The starting design is a 126-residue nanobody (VHH) with no well-defined position on its target, an Arm DNA-binding domain-containing protein from Bacteroidota. Every structure and binding verdict here is a prediction from a modelled interface, not a measurement.

Target: MLEKNLSLNFFLKGSKKDSNSRYVYLRITIDGICKETSISYKWDLTRWNQKSERAIGNKEDAKILNLHLDSIVSKIHQYKLVLLNTDKTLSIEPLMNFIKGNSEEKPRVLVEFQKHNDEMLKLVPREFAPATHKRYVTARSHVAEFIQRKYKRDDFELRELNYEFIVSYELDMQIKTAH

Starting design: EVQLLESGGGLVQAGDSLRLSCAASGRPISDYSMGWFRQAPGKEREFVAAILRNFGSTYYADSVKGRFTISRDNAKNTVYLQMNSLKPEDTAIYYCAALSSLSLLSLLKPDGYDYWGQGTQVTVSS

A model of the two together, with the target as the first chain:
Amino acid sequence: MLEKNLSLNFFLKGSKKDSNSRYVYLRITIDGICKETSISYKWDLTRWNQKSERAIGNKEDAKILNLHLDSIVSKIHQYKLVLLNTDKTLSIEPLMNFIKGNSEEKPRVLVEFQKHNDEMLKLVPREFAPATHKRYVTARSHVAEFIQRKYKRDDFELRELNYEFIVSYELDMQIKTAH
Amino acid sequence: EVQLLESGGGLVQAGDSLRLSCAASGRPISDYSMGWFRQAPGKEREFVAAILRNFGSTYYADSVKGRFTISRDNAKNTVYLQMNSLKPEDTAIYYCAALSSLSLLSLLKPDGYDYWGQGTQVTVSS
């Protein structure tokens, strides 16, 4: 009996027309719905066998790539088994999220702050005064400016927050903020 | 940029086990392939183990294969090296390193890594 729902295919895809260097991609098909993602590693197209969907040769980099591709397939099948054991169905978007190296969300400080402010706005004026929402918008802006000023970054992941961050932010607000 | 700090080194006896930790700050370790290297006195820094950025495939030097295990915990932003059945020849300063390159050959070479920890001493007495 043919495999019913899941197909996995590795292939090379490139942005450079004048070189043999490409990126290794994975194509996933579930019930006719198809999506592709990069596995983020470069490879020489002359050292690739598309029939086997694997690197050619005995050099260490080819062995490393082929072991990596085998590991990805194994982890996807383990993921599928977990879903079966928890009575969940296999669908393309959750699998794509798993494959992108991200089986967990990576919540970011400013993104979560914005979600909070947006939810608060939905409850204005019944649950919150308009001025209260405006104060939270301003607070988010101060955090964003601090992150950019101190760390030269757009945002922080929540798991990166530590005591040093909080102390530095409090000091920065005392020095920089005028009411 | 990522900052790396190794811990867990020390003096142990042959046959003992030891676990090294490499705590990262500044950037998530999920952005990097991670490696462990070691340097014995008077010798060049040599590859010990590596874990790839995506899906966590692992590679080991032949001298440690079967005895050492590299792992990562993205939630704790930490890479580990579990060292079992330690031998006097495992005595070295152990370094954690992060590789942002997509080149698989760079994974095994110290000069391919972008960021390094300060190192932690492991001494195995006979």

Residues are numbered sequentially along each chain, not by an antibody scheme. Mutations always refer to the binder. Each design is built on and compared with the reference, the best design so far.

## Design 1

Q: If you try Tyr59Glu + Leu104Tyr, what do you anticipate for binding?

A: A predicted decline. CDR2 trades a ring for a charge and CDR3 gains a ring, but neither version docks reliably, so contacts cannot explain it.

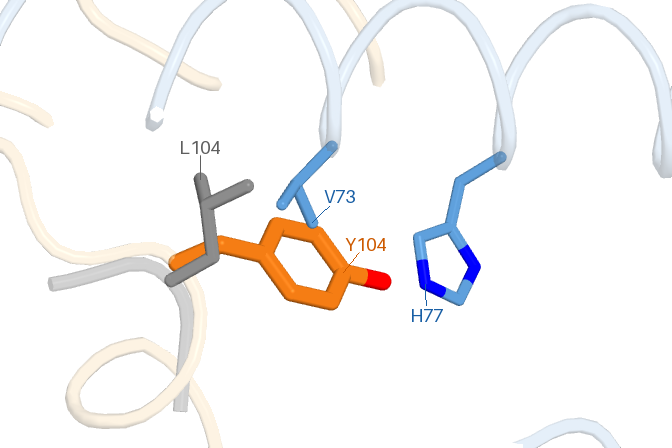
Leu104Tyr overlaid near target Val73 and His77, with the old side chain gray, the new orange and target residues blue. Dashes in these pictures mark polar contacts in a single prediction; the text goes by what most predictions agree on, which may be fewer bonds.

## Design 2

Q: Only improvements are kept. Does Leu52Val + Leu108Gln qualify?

A: No, predicted binding falls. One leucine shrinks in CDR2 and another turns polar in CDR3. Placement stays uncertain, leaving the cause open.

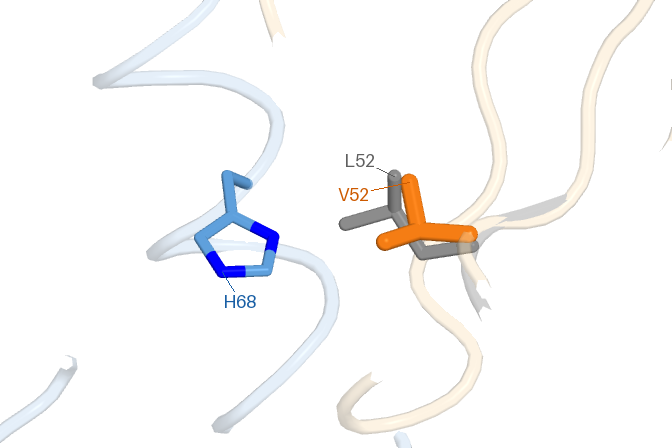
Leu52Val overlaid near target His68.

## Design 3

Q: Should we expect Leu102Ile + Leu104Met to improve the binder?

A: No, expect a decline. Both CDR3 positions stay hydrophobic while changing shape, and there is still no dependable interface to interpret.

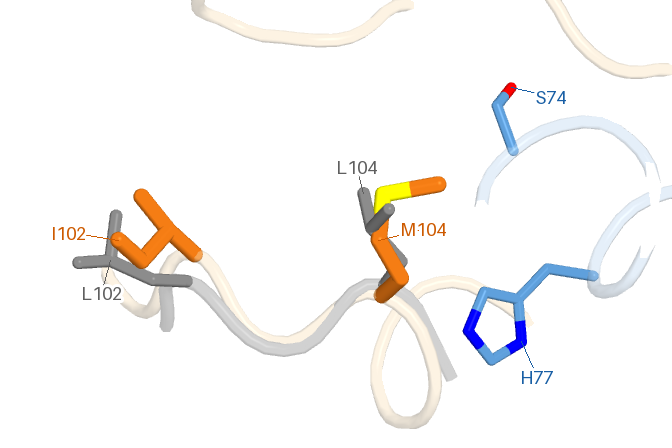
Leu102Ile + Leu104Met overlaid near target Ser74 and His77.

## Design 4

Q: Imagine the reference with Ser57Pro + Leu108Ile. How does its affinity compare?

A: Predicted affinity is lower. Proline removes a hydroxyl and constrains the CDR2 backbone, while isoleucine moves a side-chain branch in CDR3. Without a settled pose, the reason is unclear.

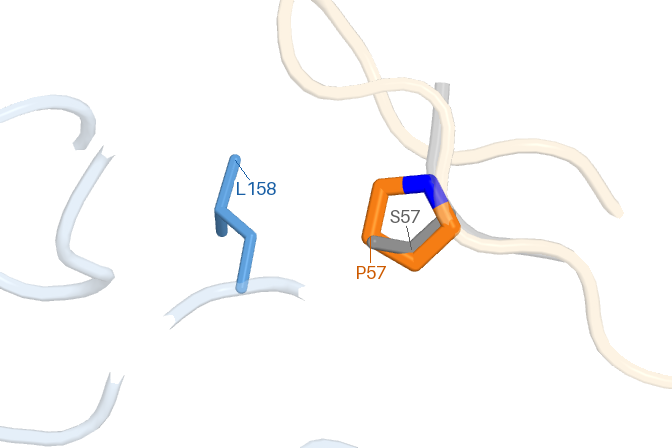
Ser57Pro overlaid near target Leu158.

## Design 5

Q: In which direction does Ser57Thr push binding?

A: Sharply upward in the prediction, making this the new reference. The previously unsettled binder now docks, with Thr57 in CDR2 resting against Leu67 and His68 on a target helix and hydrogen bonding to that histidine. Threonine keeps serine's hydroxyl and adds a methyl, which plausibly supplies packing while orienting the hydroxyl.

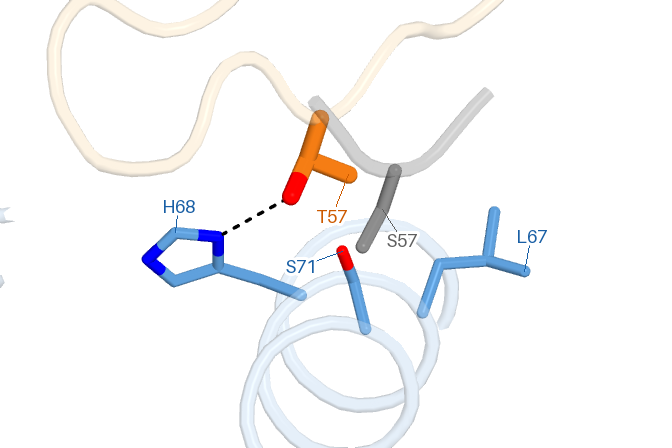
Ser57Thr with target Leu67, His68 and Ser71.

## Design 6

Q: What outcome do you anticipate from Tyr59Leu + Leu107Ser?

A: A large predicted decline. In the reference, CDR2's Tyr59 hydrogen bonds to target Glu60 and lies along target Glu60, Ile64 and Leu67, while CDR3's Leu107 also meets that isoleucine. The mutant has no reliable pose, perhaps because both replacements cover the helix less well.

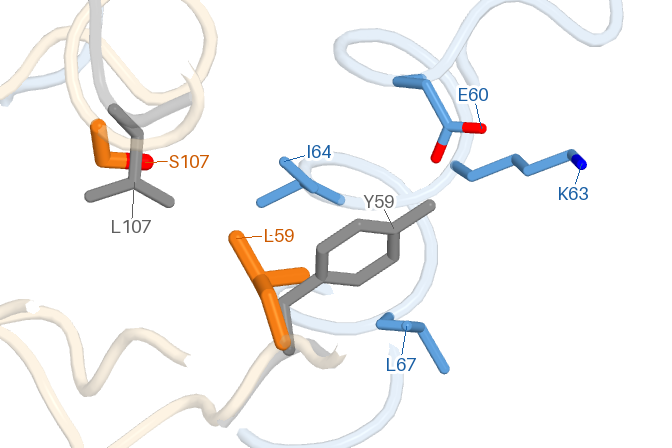
Tyr59Leu + Leu107Ser overlaid near target Glu60, Ile64 and Leu67.

## Design 7

Q: Does Asn54Tyr + Phe55Leu qualify as an improvement?

A: No, predicted binding drops steeply. In the reference's CDR2, Asn54 hydrogen bonds to target Ser40, and Phe55 nestles among target His68, Ile72, Lys75, Ile99, Asn102 and Ser103. Docking becomes uncertain, which could reflect added bulk at 54, the missing ring at 55, or both.

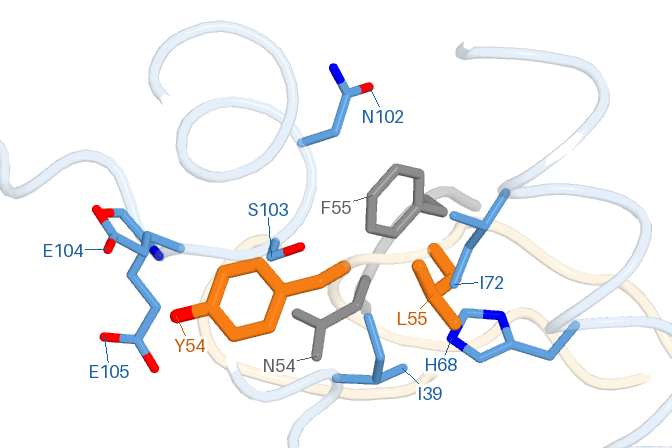
Asn54Tyr + Phe55Leu overlaid near target His68, Ile72, Asn102 and Ser103.

## Design 8

Q: If we introduce Pro28Ala + Asp31Tyr, should the binder improve?

A: No, expect a large decline. Neither CDR1 residue touches the target steadily in the reference, yet the defined pose disappears. Contacts do not explain this, though replacing proline may loosen the loop.

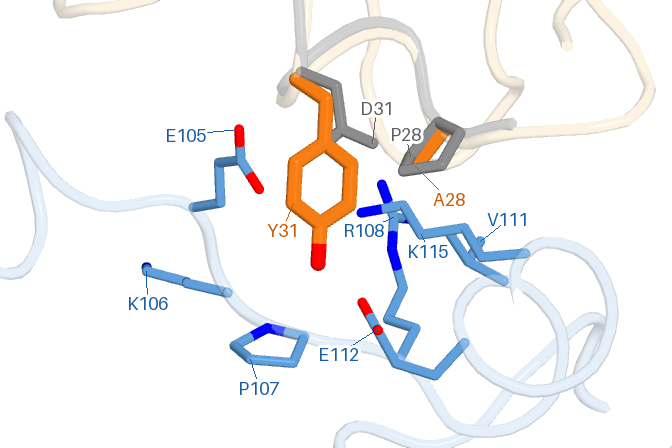
Pro28Ala + Asp31Tyr overlaid near target Lys106, Pro107 and Arg108.

## Design 9

Q: How does a version carrying Arg27Tyr + Asp31Gln compare in affinity?

A: Its predicted affinity is far lower. Two CDR1 charges go, and the binder no longer settles. Neither original residue has a steady target partner, so the cause is unresolved.

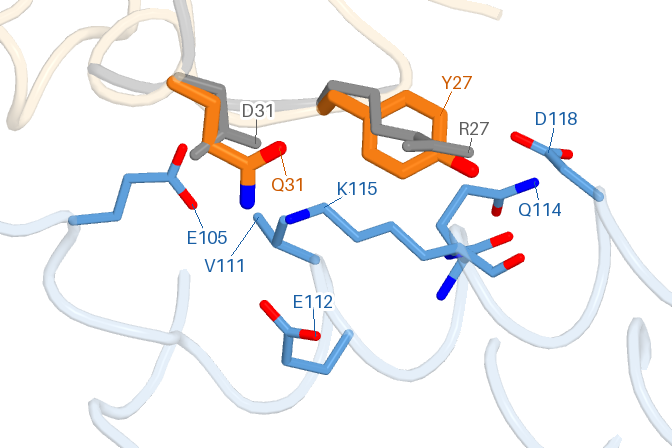
Arg27Tyr + Asp31Gln overlaid near target Val111, Glu112 and Lys115.

## Design 10

Q: Which way does Ser33Thr + Thr57Met move binding?

A: Far downward, as modelled. The reference has hydrogen bonds from Ser33 in CDR1 to target Tyr41 and from Thr57 in CDR2 to target His68; the mutant cannot be placed reliably. Methionine, long and lacking a hydroxyl, may fit poorly against the helix, but its effect is not isolated.

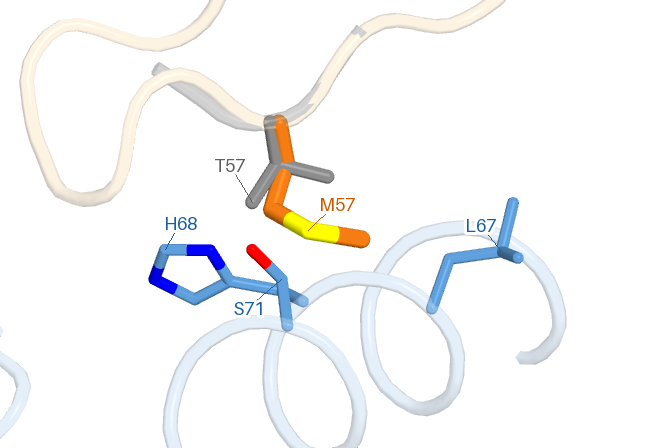
Thr57Met overlaid near target Leu67, His68 and Ser71.

## Design 11

Q: If you try Leu102Arg, what do you anticipate?

A: Essentially no predicted change, so the reference stays. Leu102 in CDR3 touches target Ser40 and shares a backbone hydrogen bond with target Lys42. Arginine keeps the first contact, loses the second and reaches target Tyr41, apparently an even trade.

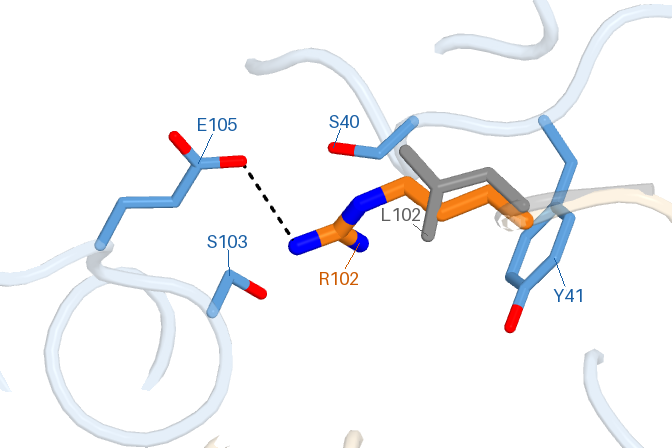
Leu102Arg overlaid near target Ser40 and Tyr41.

## Design 12

Q: Does Phe55Tyr earn a place as an improvement?

A: No, predicted binding falls sharply. The binder's Phe55 sits in a partly hydrophobic niche including target Ile72 and Ile99, with a backbone hydrogen bond to target Asn102. One added hydroxyl leaves docking uncertain, suggesting that the niche lacks room or a polar partner for it.

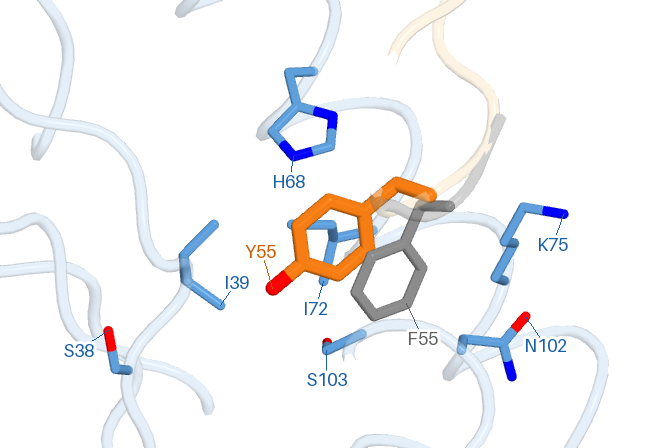
Phe55Tyr overlaid near target His68, Ile72, Lys75 and Asn102.

## Design 13

Q: Should we expect a gain from Asn54Tyr + Phe55Met?

A: No, expect a large decline. The pose that puts the binder's Asn54 by target Ser40 and its Phe55 in the niche is no longer dependable. Flexible methionine may substitute poorly for a flat ring, although Asn54Tyr could also be responsible.

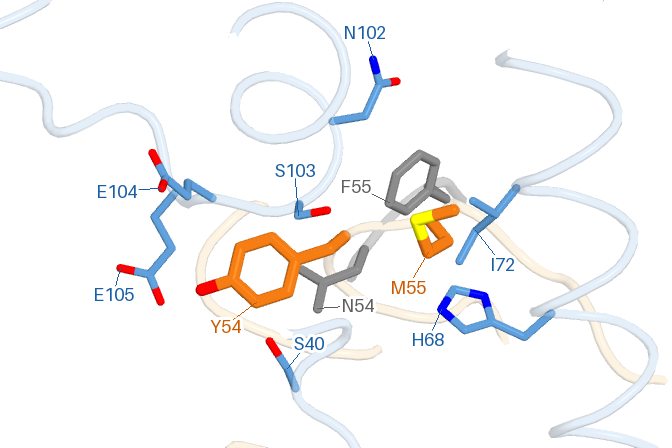
Asn54Tyr + Phe55Met overlaid near target Ser40, His68 and Ile72.

## Design 14

Q: Imagine changing only Leu102Arg + Leu108Ile. How does affinity compare?

A: Predicted affinity is higher, and this becomes the reference. In CDR3, Arg102 again exchanges the backbone bond to target Lys42 for contact with target Tyr41, now adding a salt bridge to target Glu104. The binder's Ile108 keeps leucine's contact with target Glu60 but leaves target Ile64. Its Leu104 gains target Trp43 and Asp61, while its Ser33 loses the bond to target Tyr41. Since Leu102Arg alone is neutral, Leu108Ile appears to help in its company, perhaps by reseating the loop.

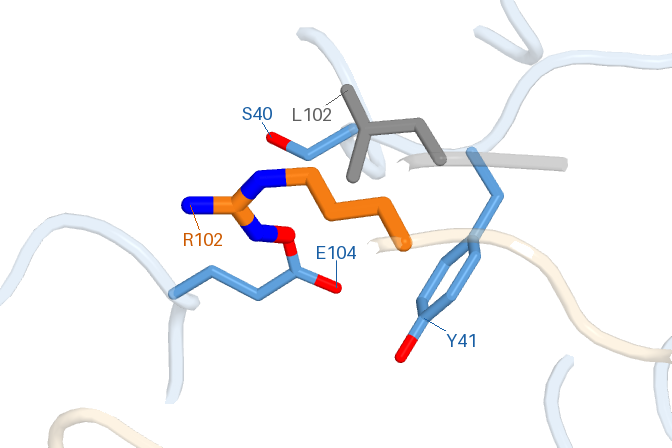
Leu102Arg with target Ser40, Tyr41 and Glu104.

## Design 15

Q: In which direction does Ser30Tyr + Tyr59Phe push binding?

A: Steeply downward in the prediction. Position 30 in CDR1 trades a hydrogen bond with target Glu157 for packing against target Arg108. The binder's ring at 59 still meets target Ile64 and Leu67, but the pose shifts and CDR3 loses contacts with target Ser40, Tyr41 and Trp43. Either mutation could contribute.

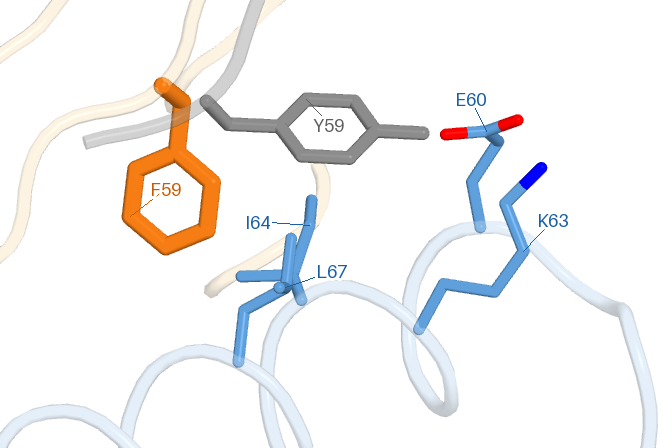
Tyr59Phe with target Glu60, Ile64 and Leu67.

## Design 16

Q: What do you anticipate from Ser33Ala + Ser103Asp?

A: A predicted improvement, and both mutations join the reference. Ser33 in CDR1 only grazes target Tyr41, and alanine makes no lasting contact; neither does position 103 in CDR3, before or after. The benefit may be indirect: the binder's Tyr59 and Leu105 gain packing against target Glu60, although its Leu104 leaves target Trp43.

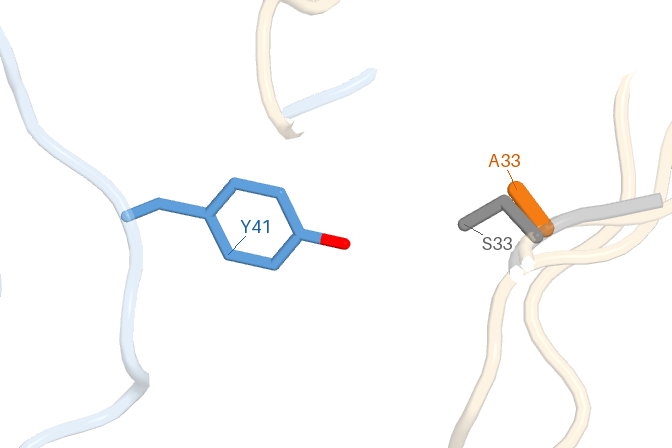
Ser33Ala with target Tyr41.

## Design 17

Q: If only gains count, does Asp31Gln + Arg102Ser qualify?

A: No, predicted binding goes down. Two salt bridges vanish: binder Asp31 to target Arg108, and binder Arg102 to target Glu104. In a shifted pose, the glutamine finds no steady partner, while the serine hydrogen bonds to the target backbone at Ser40 and Lys42. These and other new contacts seem not to repay the lost charge pairs.

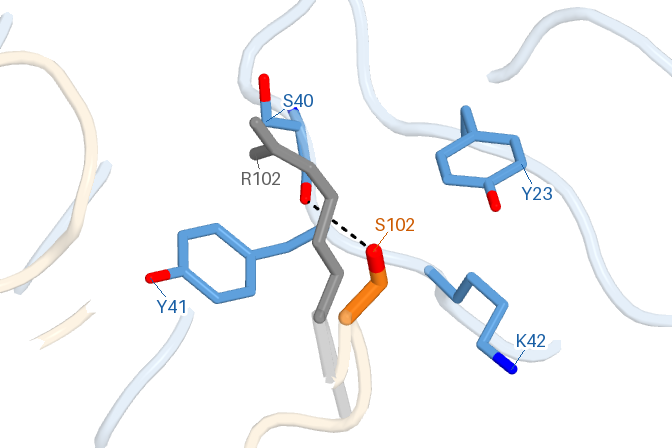
Arg102Ser overlaid near target Ser40, Tyr41 and Lys42.

## Design 18

Q: If we introduce Tyr59Phe alone, should the binder improve?

A: No, expect a large decline. The ring still lies against target Ile64 and Leu67 but loses both its hydrogen bond and its packing with target Glu60, and neighbouring CDR2 contacts rearrange. The hydroxyl probably anchors this loop to the glutamate.

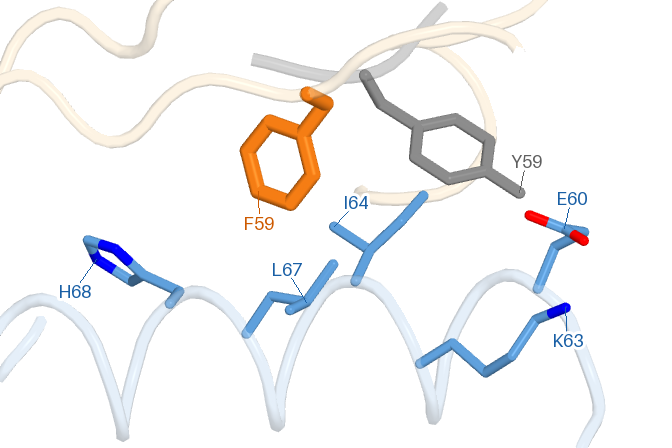
Tyr59Phe with target Glu60, Ile64, Leu67 and His68.

## What this target wants

The best is design 16, carrying Ser33Ala + Ser57Thr + Leu102Arg + Ser103Asp + Leu108Ile. It has a confidently modelled interface and is predicted to bind far better than the start.

Final design: EVQLLESGGGLVQAGDSLRLSCAASGRPISDYAMGWFRQAPGKEREFVAAILRNFGTTYYADSVKGRFTISRDNAKNTVYLQMNSLKPEDTAIYYCAALSSRDLLSLIKPDGYDYWGQGTQVTVSS

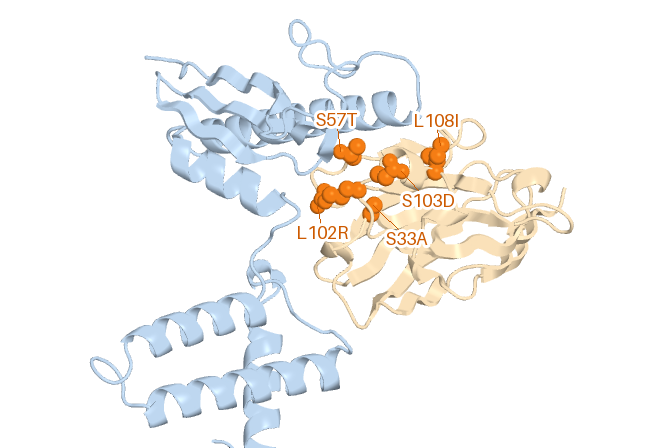
The final complex, with the target pale blue, the binder pale orange and side chains that differ from the start as orange spheres.

The predictions favor a CDR2 closely fitted to the target's helical face, with the clearest evidence at three binder positions. Position 55 suits phenylalanine, a plain ring against target His68 and Ile72. Position 57 suits threonine, which packs compactly and hydrogen bonds to target His68 and Ser71. Position 59 suits tyrosine, covering target Ile64 and Leu67 while bonding to target Glu60.

Less directly, they favor hydrophobic CDR3 side chains at 104, 105, 107 and 108, and polar partners around the rim: the binder's Ser30, Asp31, Asn54 and Arg102 meet target Glu157, Arg108, Lys106 and Glu104, respectively.

They argue against adding a hydroxyl at binder position 55, removing it at 59, replacing threonine at 57, or giving up both salt bridges together.